# Designing a minibinder, variant by variant

The target is a catechol 2,3-dioxygenase-like lactoylglutathione lyase family enzyme from Pseudomonadota.

Target sequence: MATAPILGLSHLTFIVRDVDRTAHLFCEGLGAQEVYDSQGRNFSLSREKFVLLGGLWLAFMEGEPPAERTYRHVAFAVADEDLPVCEARLRALGAEVRPPRPRVEGEGQSLYFYDFDNHLFELHTGTLAQRLARYAQG

Starting binder sequence: QKLSKKEIGKIVKKFFAEVKAKKDSGELTPEVRKKFNKRAAALFAKYGGNEHFRAQYIKYYRRVMLQ

Backbone model:
Amino acid sequence: MATAPILGLSHLTFIVRDVDRTAHLFCEGLGAQEVYDSQGRNFSLSREKFVLLGGLWLAFMEGEPPAERTYRHVAFAVADEDLPVCEARLRALGAEVRPPRPRVEGEGQSLYFYDFDNHLFELHTGTLAQRLARYAQG
Amino acid sequence: QKLSKKEIGKIVKKFFAEVKAKKDSGELTPEVRKKFNKRAAALFAKYGGNEHFRAQYIKYYRRVMLQ
């Protein structure tokens, strides 16, 4: 019998200067699908777009984004074979892809990038089970 | 066997010429795009370690997809 009241992640919201540009980055770069555009409607105080990325609901709202970068980030799962294509497309689209980190066997691979508004994202090929198994070995 | 920069450039240019033809004719449907995505992943499996290949891919992607 499940006793946990939280069913999972509903959505993530990001404040961005240009919702069209950011939605384009995720759709073209990472394969997201745009599913909502508020356009000029007055249902919200700012324009917004929703995309689905691997089934995850991401909301982009027009506004003043963070002025400074931090290490706070979201990691999206990606297959090993798709990571290089995603990297090339992100670079082509103008995202700032960070220098590669050294590969650690058993931990998968990671690629970090900033969007246009100081949000840090990660693409990661490993799983929690892999990471815990690796750590248990010492 | 390693390919020259010129040979790699031809491979990338040819791939994106096919993509551009479908885009220009209005035939870059989601289904056709899936097929190109598989071919791109295959090209990266073969040549993705080559810096010239990655640079050429970015150059032609910008030219074809972002114009």

All structures and binding outcomes here are computed rather than measured.

## 1. Met65 to Leu

Q: The starting binder is the first template, meaning the best design so far. What is your call on changing its Met65 to Leu: keep, cut or indifferent?

A: Cut; predicted binding worsens. Met65, in helix 3, only grazes target Glu28, and the shorter, branched leucine holds no lasting contact. Binder Leu66 gains a contact with target Ala92, apparently too little to compensate.

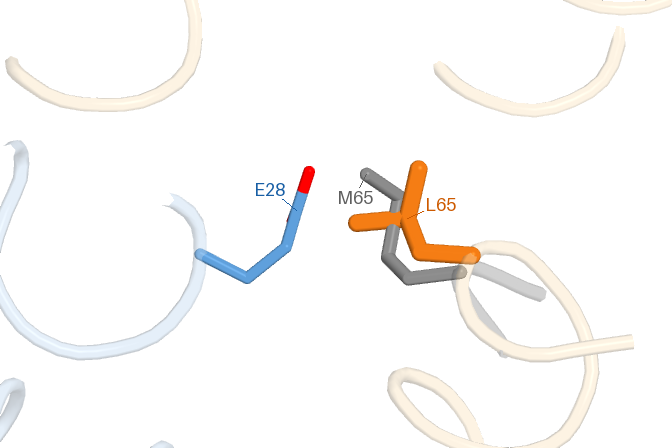
Met65 to Leu beside target Glu28, with the old side chain gray, the new one orange and the target blue. Only one of the repeated predictions is pictured each time, with dashes for its possible hydrogen bonds; the text counts only contacts that most of the models share.

## 2. Tyr61 to Gly

Q: Would the Tyr61 to Gly variant bind better or worse than the template?

A: Far worse, by prediction. From helix 3, Tyr61 hydrogen-bonds to target Glu28 and rests against target Arg89 and Ala92. The variant cannot be placed reliably on the target. Glycine has no side chain to fill that space and may also loosen the helix.

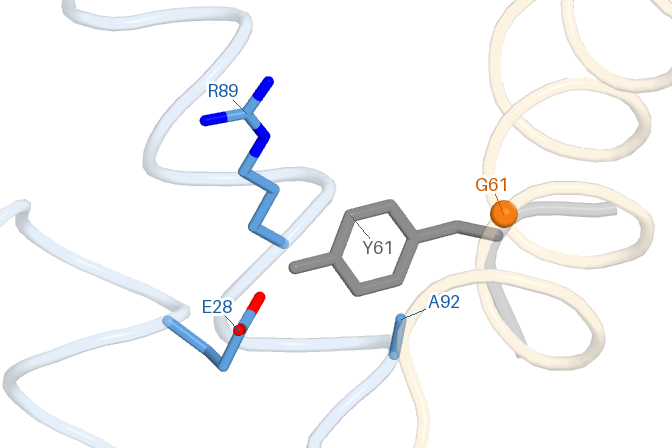
Tyr61 to Gly, overlaid on the template's pose, with target Glu28, Arg89 and Ala92.

## 3. Ala41 to Met

Q: True or false: Ala41 to Met strengthens predicted binding.

A: False; modelled binding gets much weaker, and no convincing complex emerges. Ala41, in helix 2, just brushes target Glu81 and Asp82. So light a contact may look like room to grow, but a long side chain probably crowds the target or the binder's own helices.

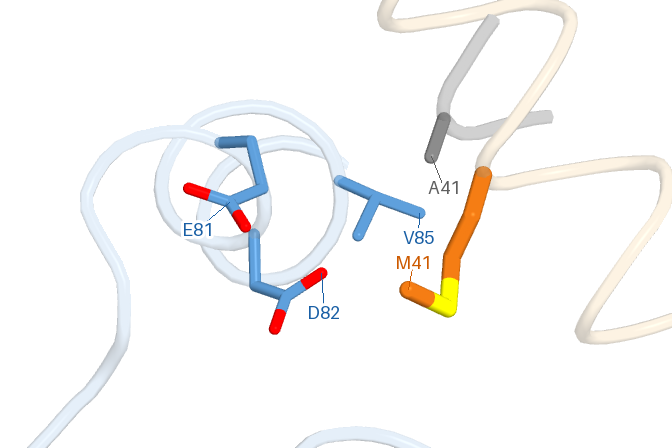
Ala41 to Met with target Glu81, Asp82 and Val85.

## 4. Ile58 to Glu

Q: What is the expected affinity change for the Ile58 to Glu variant?

A: A large predicted decrease. Ile58, in helix 3, lies against target Ala88, Arg91 and Ala92, whereas the variant has no dependable placement. Glutamate could in principle pair with the arginine, but burying a charge against two alanines is likely to be costly.

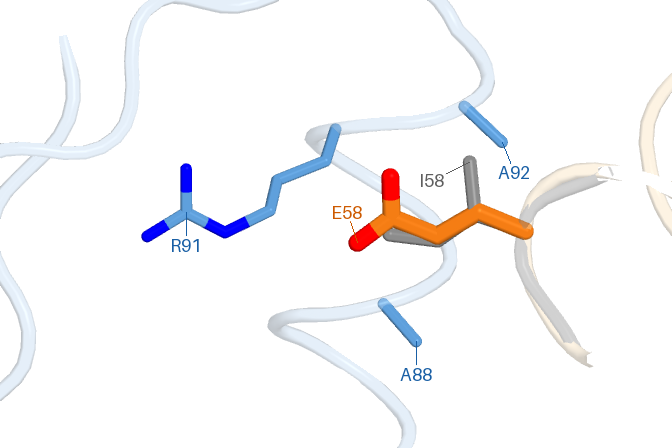
Ile58 to Glu with target Ala88, Arg91 and Ala92.

## 5. Ile58 to Val

Q: Assuming the Ile58 to Val variant were built, would it beat the template at binding?

A: Probably not; it is predicted to fall short. Valine keeps the contacts with target Ala88 and Ala92 but, being one carbon smaller, loses target Arg91. The loss is milder than with glutamate, suggesting that this position needs both nonpolar character and reach.

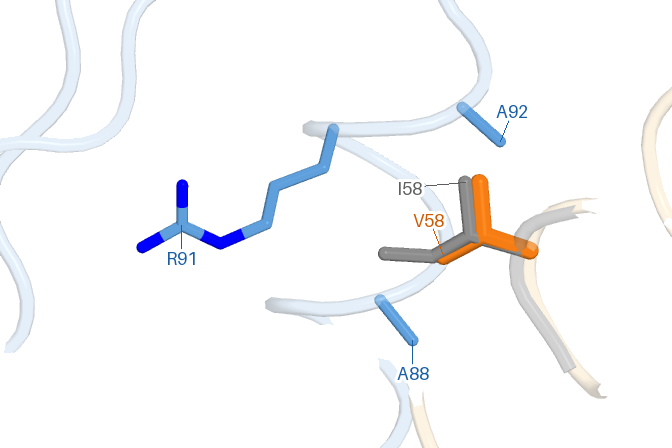
Ile58 to Val with target Ala88, Arg91 and Ala92.

## 6. Phe44 to Gly and Ile58 to Met

Q: Make a call on Phe44 to Gly with Ile58 to Met: keep, cut or indifferent?

A: Cut; predicted binding worsens greatly, and the bound arrangement becomes uncertain. Glycine removes the helix 2 ring that covers target Pro84, Val85 and Ala88. Methionine puts a flexible chain where isoleucine meets target Ala88, Arg91 and Ala92. Either substitution, or both, could be responsible.

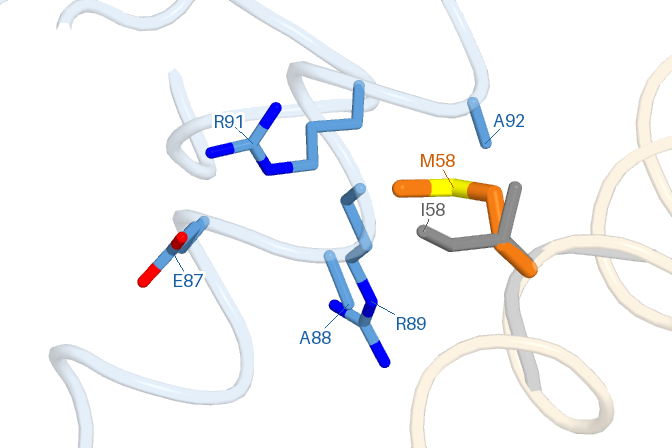
Ile58 to Met, overlaid on the template's pose, with target residues including Ala88, Arg91 and Ala92.

## 7. Arg33 to Gln

Q: Would the Arg33 to Gln variant bind better or worse than the template?

A: Much worse in the prediction, with no trustworthy fit to the target. Arg33, in helix 2, forms a salt bridge with target Glu28. Glutamine is polar but shorter and neutral, so the missing charge or reach probably explains the loss.

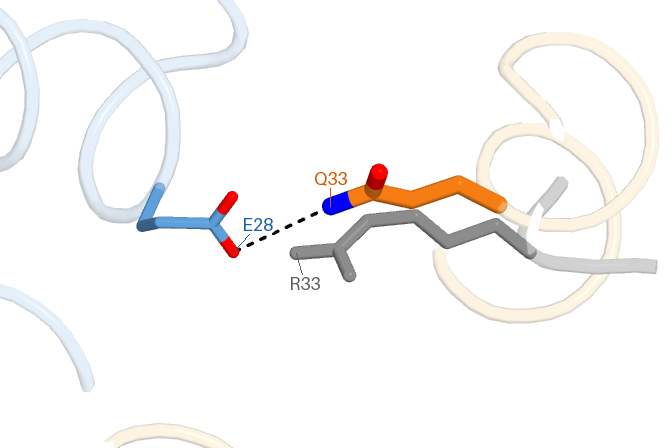
Arg33 to Gln with target Glu28.

## 8. Arg62 to Leu

Q: True or false: Arg62 to Leu strengthens predicted binding.

A: False; computed binding is far weaker. Arg62, in helix 3, hydrogen-bonds to the backbone of target Arg91 and Ala92 and leans on that alanine. Leucine's side chain cannot donate hydrogen bonds, which may be why the variant finds no clear way to dock.

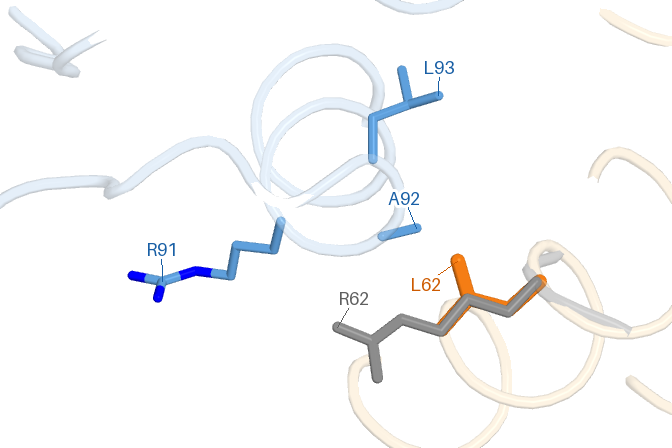
Arg62 to Leu, overlaid on the template's pose, with target Arg91, Ala92 and Leu93.

## 9. Arg62 to His

Q: What affinity change is expected from Arg62 to His?

A: A steep predicted decrease, again without a reliable complex. Histidine can donate a hydrogen bond, but it is shorter than arginine and mostly neutral. It probably cannot reproduce arginine's bonds to the backbone of target Arg91 and Ala92, so polarity alone seems insufficient.

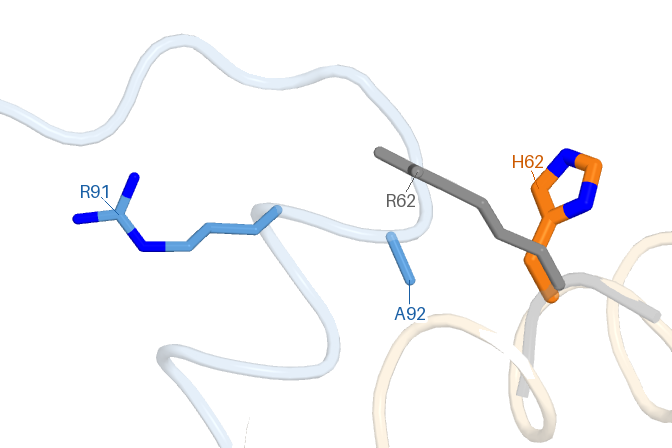
Arg62 to His, overlaid on the template's pose, with target Arg91 and Ala92.

## 10. Tyr61 to Met

Q: If the Tyr61 to Met variant were built, would it beat the template?

A: Most likely, yes; predicted binding improves, and this becomes the template. Methionine gives up the hydrogen bond to target Glu28 but lies against that residue, retains target Arg89 and Ala92, and adds target Leu93. Nearby, binder Tyr57 settles against target Arg89, and binder Met65 against target Glu28. Given the loss with glycine, filling this space seems to matter more than the hydrogen bond.

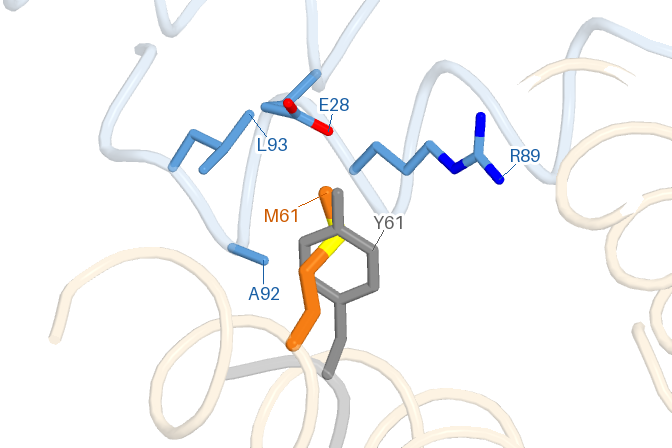
Tyr61 to Met with target Glu28, Arg89, Ala92 and Leu93.

## 11. Asn37 to Phe

Q: What is your call on Asn37 to Phe: keep, cut or indifferent?

A: Keep; predicted binding improves, and Phe37 joins Met61 in the template. Asn37, in helix 2, hydrogen-bonds to target Arg89. Phenylalanine instead spreads across target Asp82, Val85, Cys86 and Arg89. Covering this partly nonpolar patch plausibly repays the lost bond.

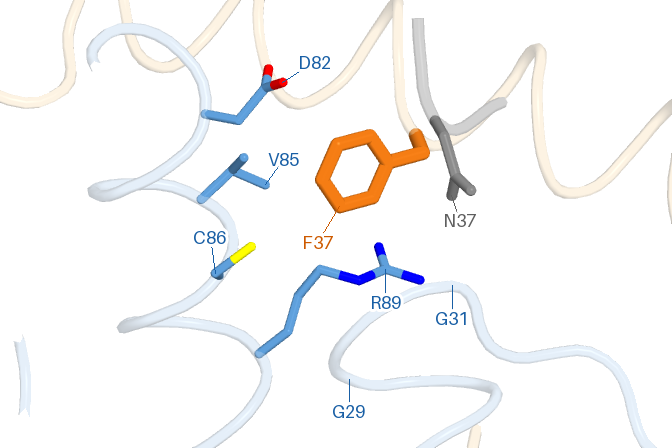
Asn37 to Phe with target residues including Asp82, Val85, Cys86 and Arg89.

## 12. Ala41 to Ile and Met65 to Ser

Q: Would a variant combining Ala41 to Ile and Met65 to Ser bind better or worse than the template?

A: Far worse, as modelled, with its position on the target unresolved. In the current template, Ala41 skims target Asp82 and Val85, while Met65 contacts target Glu28 and makes a backbone hydrogen bond to target His24. Isoleucine may crowd one site and serine underfill the other, but their effects cannot be separated.

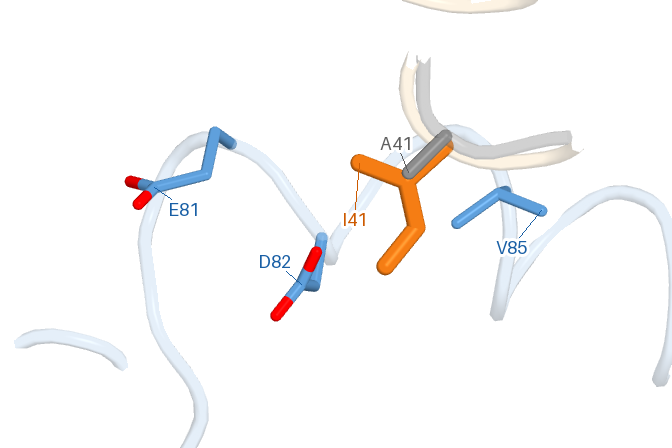
Ala41 to Ile, overlaid on the template's pose, with target Glu81, Asp82 and Val85.

## 13. Arg62 to Pro and Met65 to Asp

Q: True or false: Arg62 to Pro with Met65 to Asp strengthens predicted binding.

A: False; predicted binding weakens sharply, and no credible bound structure results. Proline removes the side chain that bonds to the backbone of target Arg91 and Ala92, and it may kink helix 3. Aspartate puts a negative charge where Met65 meets the acidic target Glu28. Both could contribute.

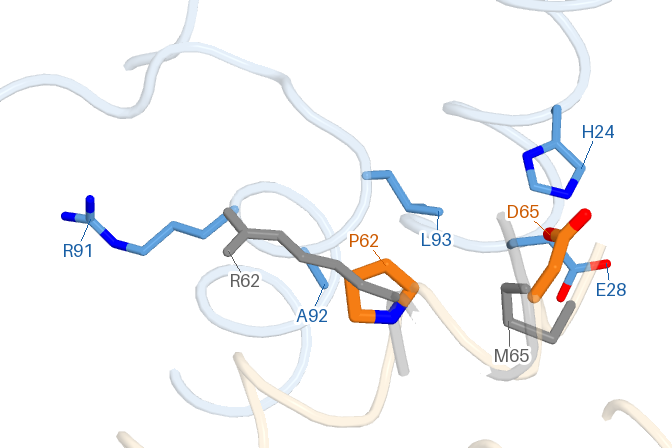
Arg62 to Pro and Met65 to Asp, overlaid on the template's pose, with target His24, Glu28, Arg91, Ala92 and Leu93.

## 14. Met65 to Leu

Q: What is the expected affinity change for Met65 to Leu, now that the template carries Phe37 and Met61?

A: A large predicted decrease. Leucine still touches target Glu28, but the backbone hydrogen bond to target His24 disappears, perhaps because branching shifts the end of helix 3. The same substitution costs less in variant 1, where Met65 has less contact to lose.

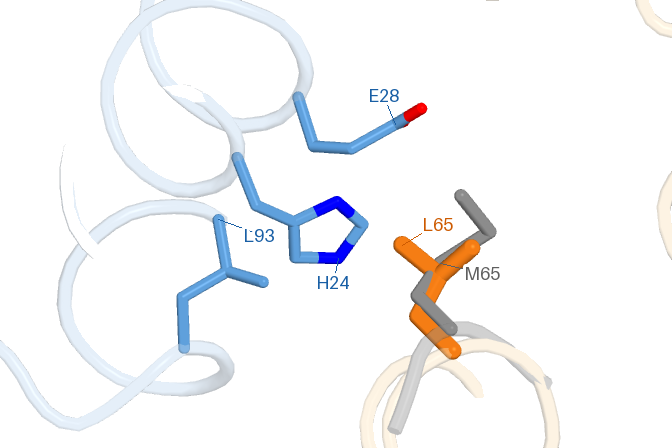
Met65 to Leu with target His24, Glu28 and Leu93.

## 15. Phe15 to Tyr and Leu66 to Asn

Q: Assuming a variant with Phe15 to Tyr and Leu66 to Asn were built, would it beat the template?

A: Most likely, yes; computed binding improves, and both substitutions enter the template. Phe15, in helix 1, has no consistent target contact, but tyrosine adds a hydroxyl and hydrogen-bonds to target Arg89. In the loop after helix 3, Asn66 trades leucine's contact with target Leu93 for a hydrogen bond to the backbone of target Ala92. Neither substitution is tested alone, so the credit belongs to the pair.

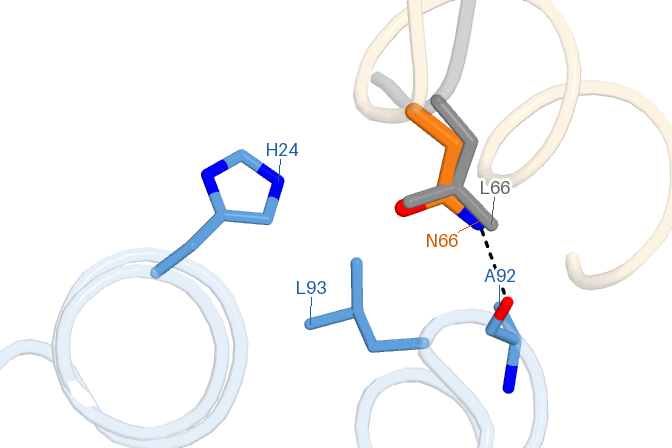
Leu66 to Asn with target His24, Ala92 and Leu93.

## 16. Phe44 to Leu and Arg62 to Pro

Q: Keep, cut or indifferent: what do you make of Phe44 to Leu with Arg62 to Pro?

A: Cut; modelled binding is much poorer, with no well-defined complex. Leucine offers less surface than phenylalanine to target Pro84, Val85 and Ala88. Proline again forfeits arginine's bonds to the target backbone. That alone might explain the loss, so leucine's own effect remains unknown.

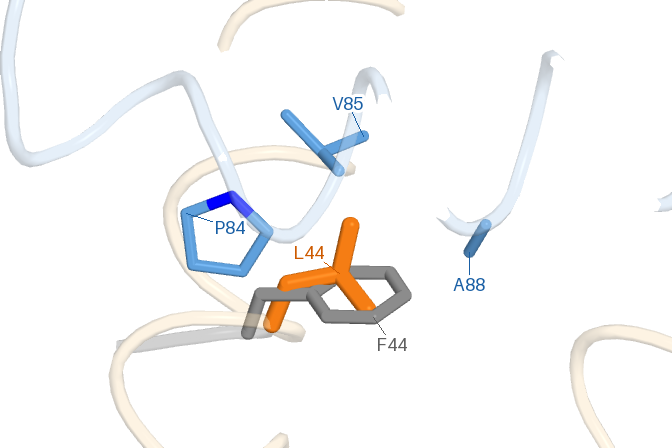
Phe44 to Leu, overlaid on the template's pose, with target Pro84, Val85 and Ala88.

## 17. Arg33 to Met and Ala41 to Leu

Q: Would the variant with Arg33 to Met and Ala41 to Leu bind better or worse than the template?

A: Far worse, by prediction, and its docking is uncertain. Methionine cannot form the salt bridge to target Glu28, and leucine adds bulk beside target Asp82 and Val85. Variants 7 and 3 suggest that both positions are sensitive, so neither substitution can be singled out.

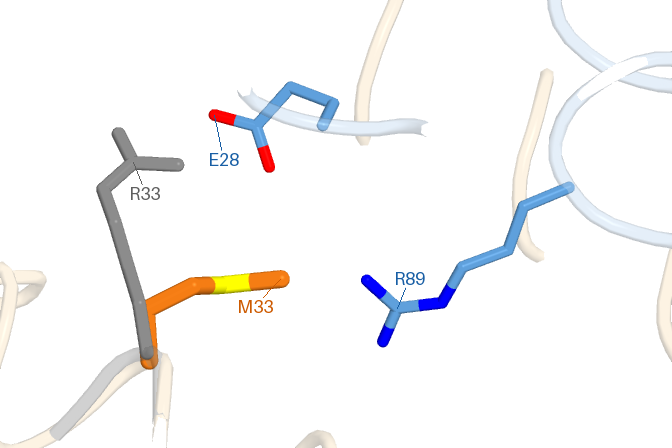
Arg33 to Met, overlaid on the template's pose, with target Glu28 and Arg89.

## 18. Pro30 to Thr

Q: True or false: Pro30 to Thr strengthens predicted binding.

A: False; predicted binding gets weaker, and the template stays as it is. Pro30, early in helix 2, rests against target Gln33, and threonine does too. The contacts do not explain the difference.

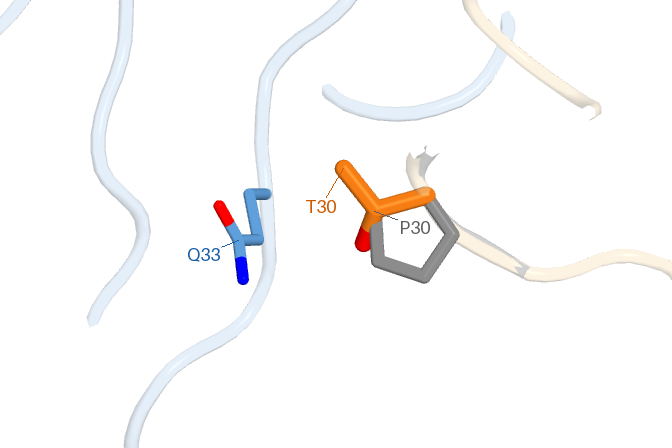
Pro30 to Thr with target Gln33.

## What this target wants from a binder

The best design is variant 15, which carries Phe15 to Tyr, Asn37 to Phe, Tyr61 to Met and Leu66 to Asn. It is predicted to bind far better than the starting binder, and its interface is modelled with confidence.

Final binder sequence: QKLSKKEIGKIVKKYFAEVKAKKDSGELTPEVRKKFFKRAAALFAKYGGNEHFRAQYIKYMRRVMNQ

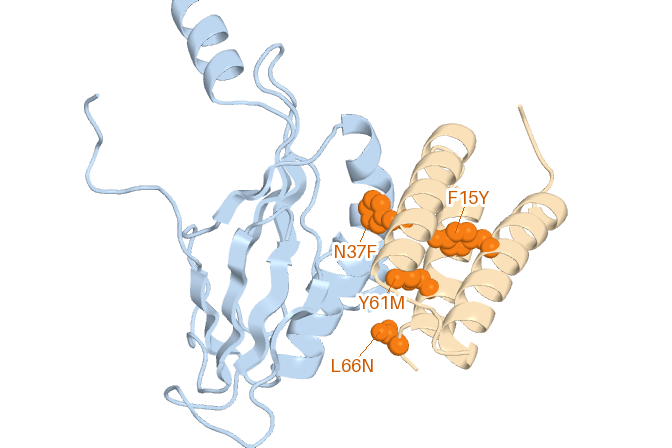
The whole final complex, with the target pale blue, the binder pale orange and the side chains that differ from the start as orange spheres.

The predictions favor broad nonpolar coverage of the target's helical surface from Asp82 to Leu93, supplied by binder helices 2 and 3. On the binder, that means aromatic rings at 37 and 44, isoleucine at 58 and a flexible methionine at 61. Binder Tyr57, never varied, adds contacts with target Ala88 and Arg89. At binder positions 37 and 61, wider packing appears to be worth more than the original hydrogen bond.

Around this patch, the predictions favor specific polar links: binder Arg33 to target Glu28, and binder Arg62 to the target backbone at Arg91 and Ala92. Methionine is preferred at binder position 65, where it meets target Glu28 and His24. Binder Tyr15 and Asn66 are favored as a pair, each adding a hydrogen bond, and proline is preferred over threonine at binder position 30.

The predictions argue against replacing either of those binder arginines, enlarging Ala41, shortening or charging Ile58, or stripping the side chain from position 61. Smaller residues at 44 and proline at 62 also look risky, although they appear only in paired substitutions.